# Designing a minibinder against a CBS domain-containing protein

The target is a CBS domain-containing protein from Streptosporangiaceae.

Target sequence: MQVKDVMGTVAIAVRQNASFAELVATMRRFKVGAVAVIDADRRPVGVVSEDDLLLKEIGDHRHGAALLQSRKRREEQHKAAGAFAGQIMTSPAITVTAGTPVREAARLMHAHRIKQLPVIDAMTGKIVGTVHQGDLLKIFQ

Starting binder sequence: QDLEDAARKVRDLFKAILRLIERYRKSKDGDDARWFRDELEKLFERLAKLLEENDLKVIIIVNESGGIQFIVFDLDDEERRRRRR

Every structure and outcome here is a computed prediction, and none has been tested by experiment.

## The binder's helices and first strand

What happens with R25->K, F44->Y and L51->N, where binder R25 in the first helix grazes target R29, and F44 and L51 in the second lie against target F30 and T9?

This candidate is predicted to bind far worse, and the starting design remains the parent sequence. The model cannot place it reliably, so there are no new contacts to read. Making two nonpolar contact residues more polar may be costly, but the three substitutions cannot be judged separately.

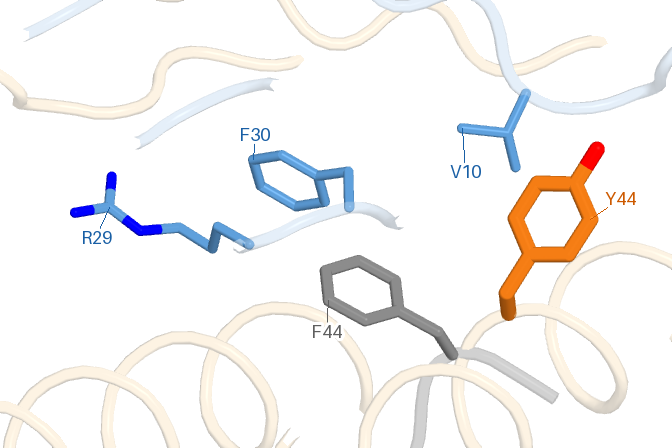
F44->Y beside target V10, R29 and F30, with the old side chain in gray, the new one in orange and target residues in blue. In every panel, a dashed line is a polar contact in that particular model; the description keeps to bonds found in a majority of the models.

Next, what about V58->F and L75->Q? Binder V58, in the first strand, pairs its backbone with target T9 and A11 and touches V10, while L75 in the third helix rests on target M7 and V128.

Predicted binding is worse, again without a dependable pose. A phenyl ring may crowd the paired strands, or glutamine may be a poor partner for methionine and valine.

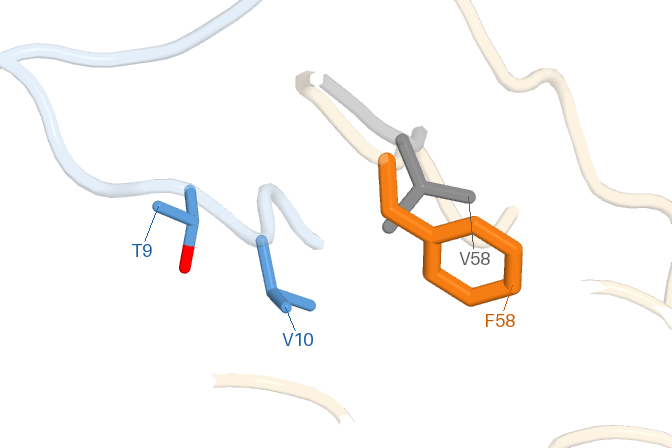
V58->F with target T9 and V10.

How does the first strand take K57->L, V58->I and V62->P, given that K57 touches target M7 and T9, V58 pairs with T9 and A11, and V62 bonds to the A13 backbone and touches F30?

The candidate is predicted to bind worse and is set aside. L57 and I58 keep their predecessors' contacts, while P62 only brushes target I12, A13, T26 and F30. Binder E52, I59 and I60 lose contact with target T9, G129 and V10, respectively. The strand may sit less snugly, though no single substitution can be blamed.

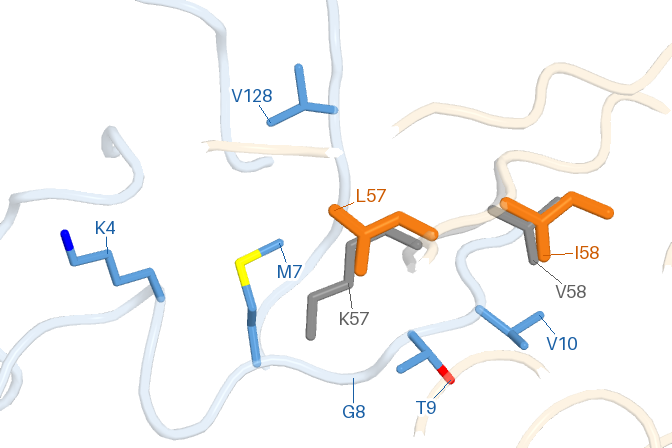
K57->L and V58->I near target M7, T9, V10 and V128.

## Around target M7, T9 and F30

What comes of E41->D and K57->H, when binder E41 in the second helix forms a salt bridge with target K31 and K57 lies on target M7 and T9?

The pair is predicted to bind better, and both substitutions enter the parent sequence. D41 keeps the salt bridge and H57 touches the same two residues, so the contacts do not explain the gain. One possibility is that shorter, less flexible side chains give up less freedom on binding.

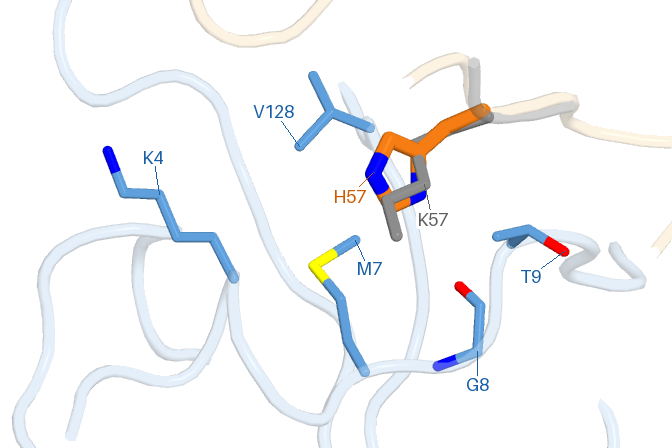
K57->H near target K4, M7, T9 and V128.

What do V58->N and E64->I do to the first strand, where V58 pairs with the target backbone beside V10 and E64 touches target N17?

Here the candidate is predicted to bind far worse, and no trustworthy pose emerges. Asparagine favors strands much less than valine and would put a polar group against target V10. Isoleucine at 64 also cannot make side-chain hydrogen bonds, so either change could contribute.

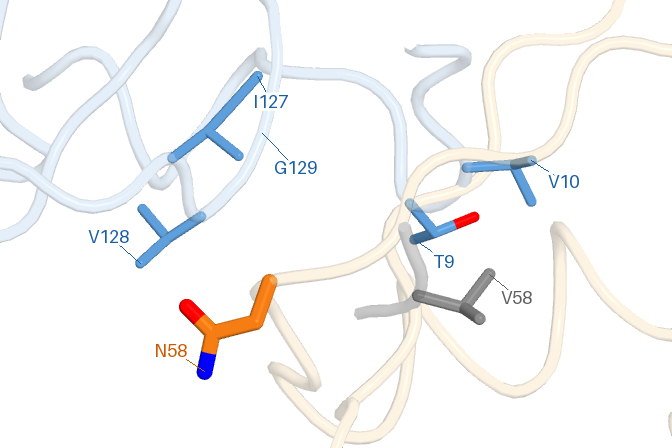
V58->N, laid onto the parent sequence's pose, with target T9, V10 and V128.

And F44->H with I59->V, which replace the binder's ring against target F30 and a first-strand residue touching target V128?

Predicted binding is about the same, so the parent sequence stays. H44 has no consistent target contact, V59 touches target I127 as well as V128, and binder E64 gains a hydrogen bond to target N17. Either the contact with F30 is dispensable here or small gains offset its loss.

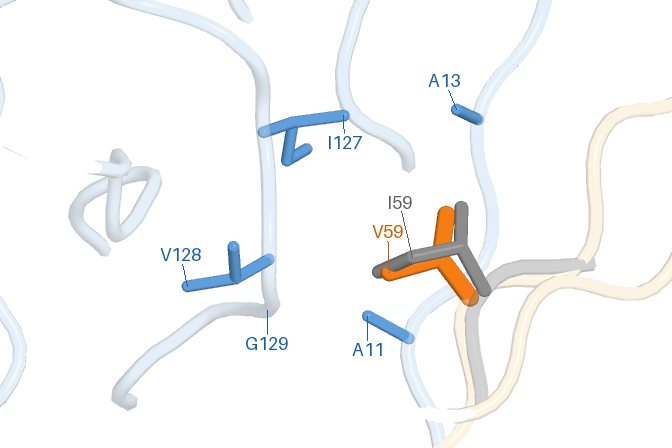
I59->V among target A11, A13, I127, V128 and G129.

What is the effect of H57->L alone, at the binder position facing target M7 and T9?

With leucine, the binder is predicted to bind worse, and histidine is kept. L57 still touches both residues, but binder L75 loses target M7 and V128, and D41 no longer lies against target K31. Histidine's flat, polar ring may help seat the neighboring helix. Leucine also appeared at 57 in an earlier unfavorable candidate, so extra hydrophobicity does not seem useful here.

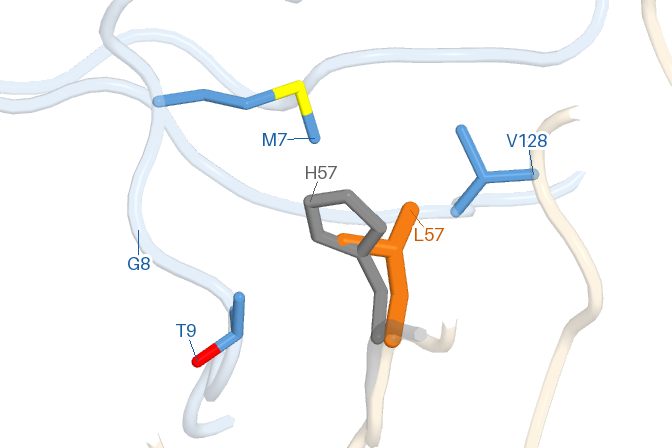
H57->L with target M7, G8, T9 and V128.

## The target's R29, K31 and I38

What follows from I21->Q in the binder's first helix and R37->D in its second, when neither old residue holds a consistent target contact in the parent sequence?

This candidate is predicted to bind better, and both substitutions carry forward. Q21 hydrogen-bonds to target R29, and D37 forms a salt bridge with target K31. Binder I68 also reaches R29, binder R25 is no longer close to that like charge, and E64 hydrogen-bonds to target N17. An acid and an amide plausibly suit this positive patch, though their shares of the gain are unknown.

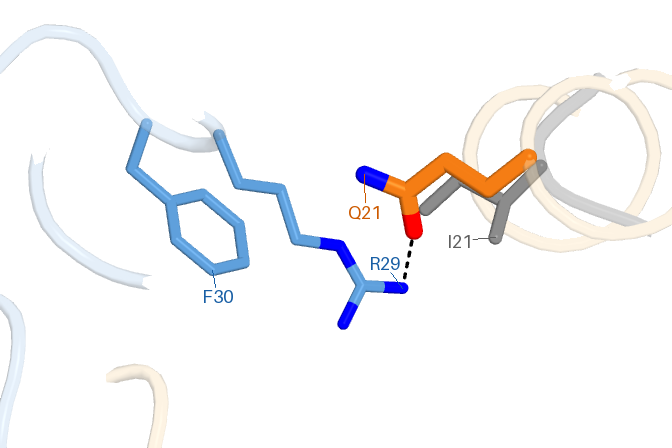
I21->Q beside target R29 and F30.

How do I61->R and E64->D fare in the first strand, where I61 lies against target I38 and R42 and E64 hydrogen-bonds to target N17?

They are predicted to bind far worse and are dropped. R61 still touches I38 but brings its positive charge close to target R15. D64 touches N17 without the hydrogen bond, and binder I68 loses target R29. Putting a charge in place of a nonpolar contact is a likely cost, though the shorter acid may matter too.

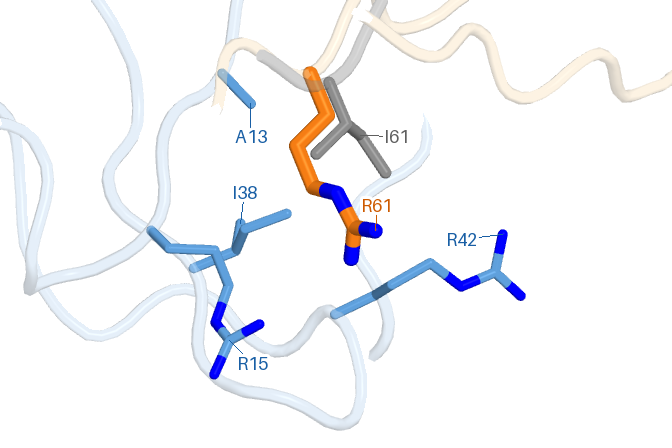
I61->R among target A13, R15, I38 and R42.

What does I68->W do by itself, at a position in the binder's second strand that touches target R29 and F30?

The tryptophan candidate is predicted to bind better and becomes the parent sequence. W68 touches the same two residues, but the contacts around R29 rearrange: binder D37 and D41 both form salt bridges with it, L40 lies against it, and Q21 lets go. The broad indole ring probably covers F30 well while holding the arginine where the acids can reach it.

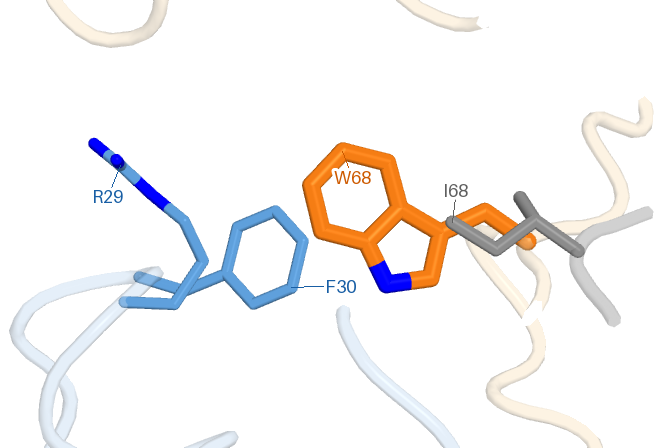
I68->W against target R29 and F30.

What about D41->E, F44->N and R82->Q, given that binder D41 bridges to target R29 and K31, F44 touches target F30, and R82 in the third helix only skims target D121?

Together they are predicted to bind worse, leaving the parent sequence unchanged. Neither E41 nor N44 keeps a consistent contact, while Q82 touches target M123. Binder Q21 regains its hydrogen bond to R29, but D37 loses its salt bridge there, L40 loses R29, and I59 loses target I127. Disruption of the network around R29 is a plausible cause.

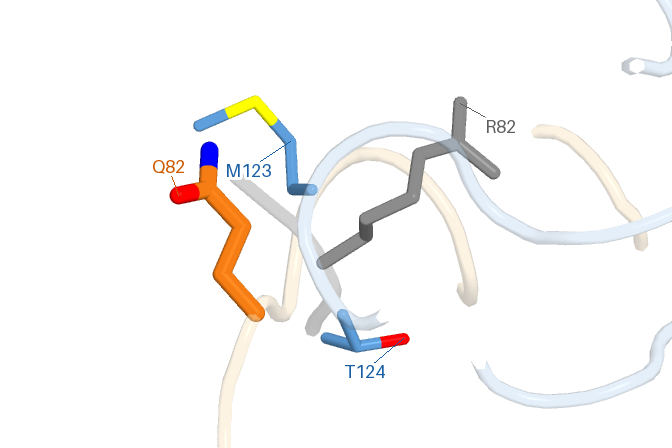
R82->Q near target M123 and T124, with the old binder laid onto the new pose.

What happens with L40->Q, D41->E and I61->E, which alter the binder's leucine against target R29, its bridge to R29 and K31, and its contact with target I38 and R42?

The prediction is for far worse binding, and none is kept. Q40 hardly reaches R29, E41 again has no lasting contact, and E61 retains only I38. Glutamate at 41 may be too long for the arrangement around W68, although it reached K31 in the starting design. Both charges tried at 61 accompany large losses, suggesting a need for a nonpolar residue, but neither was tested alone.

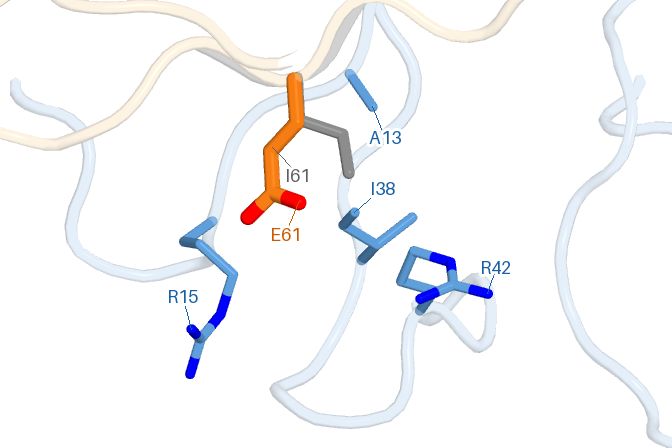
I61->E among target A13, R15, I38 and R42.

## The binder's two strands

How does the binder respond to E22->N, I59->V and E64->K? Its own E22, in the first helix, has no regular target contact, I59 touches target I127, V128 and G129, and E64 hydrogen-bonds to target N17.

It is predicted to bind better, and all three pass into the parent sequence. K64 bonds to the backbone of N17 and forms a salt bridge with target E22, while binder N63 gains a hydrogen bond to target R15. N22 stays off the interface, and V59 keeps I127 and V128. The lysine's new pairing is the most visible explanation, but it was not tested in isolation.

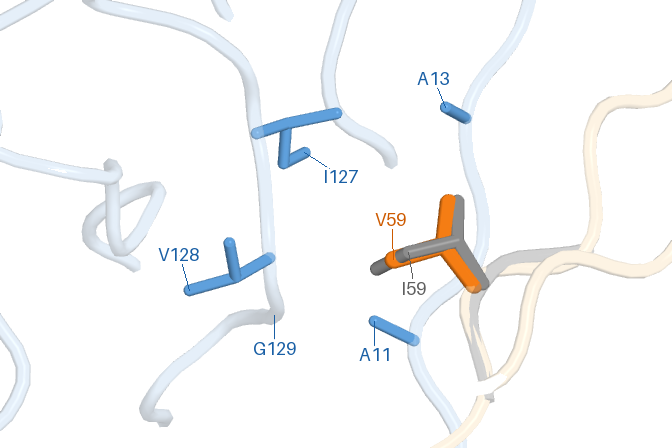
I59->V with target A11, A13, I127, V128 and G129.

What do V62->P and Q69->E bring, where binder V62 bonds to the backbone of target A13 and Q69 in the second strand grazes target R15?

Predicted binding hardly changes, and the pair is not adopted. P62 touches target V14, E69 forms a salt bridge with R15, and binder I61 gains target A13. Meanwhile N63 loses its bond to R15, and K64 loses its bond to N17 and its salt bridge. Gains and losses may cancel.

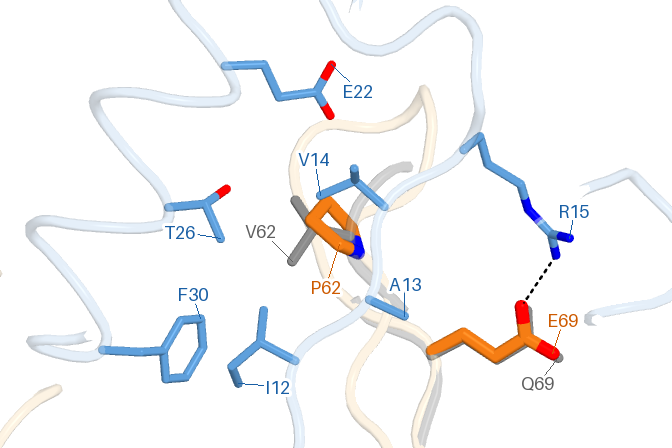
V62->P and Q69->E near target A13, V14, R15 and F30.

And V62->P alone, replacing that same backbone partner of target A13?

This candidate is predicted to bind about as well as the parent sequence, which is retained. Proline has no backbone hydrogen to donate, and the A13 bond disappears, but its ring touches target V14. Binder I61 trades target R42 for A13, F44 gains target R29, and N63 loses target R15. New packing appears to compensate, which suggests that proline alone does not explain the earlier loss with K57->L and V58->I.

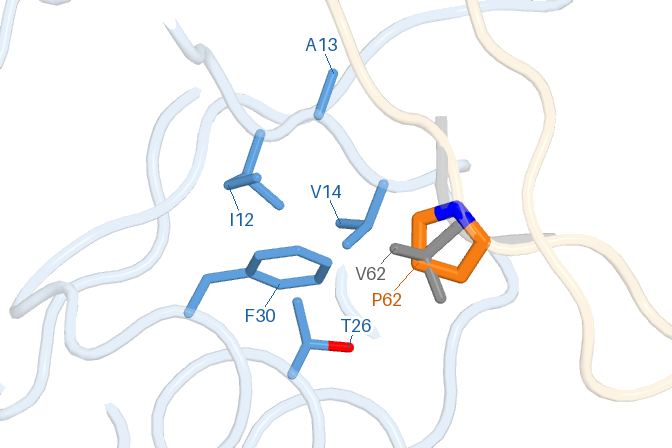
V62->P near target I12, A13, V14, T26 and F30.

What does F73->I change in the binder's second strand, where the ring rests on target V128?

Binding is predicted to stay much the same, and F73 remains. I73 still touches V128, binder L75 gains target K4 and A98, and binder D76 loses a salt bridge with K4. A nonpolar side chain seems sufficient here, aromatic or not.

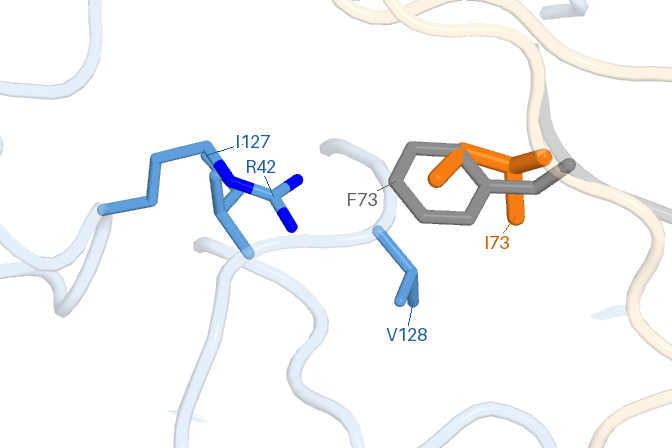
F73->I with target R42, I127 and V128.

## The whole interface

The best design carries I21->Q, E22->N, R37->D, E41->D, K57->H, I59->V, E64->K and I68->W. It is predicted to bind far better than the start, with a confidently modelled interface.

Final binder sequence: QDLEDAARKVRDLFKAILRLQNRYRKSKDGDDARWFDDELDKLFERLAKLLEENDLHVVIIVNKSGGWQFIVFDLDDEERRRRRR

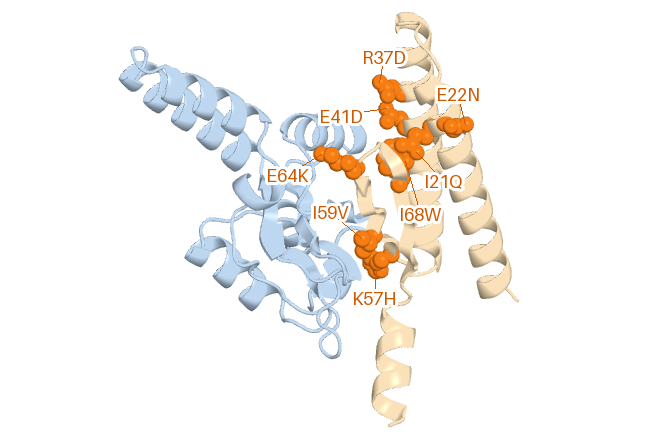
The final complex, with the target in pale blue, the binder in pale orange and side chains that differ from the start as orange spheres.

What does this target want from a binder?

The predictions favor a strand whose V58, I60 and V62 pair with the backbone of target T9, A11 and A13, though proline is tolerated at 62. They favor branched nonpolar side chains from 58 to 61, with histidine at 57 and lysine at 64 reaching target N17 and E22. Nonpolar residues at binder 73 and 75 cover target V128.

At target R29, F30 and K31, they favor tryptophan at binder 68, supported by L40 and short acids at 37 and 41. Leucine at 57 is disfavored on its own. Judging only from combined substitutions, it also seems best to avoid bulky or polar residues at 58, either charge at 61, and glutamate at 41 beside W68.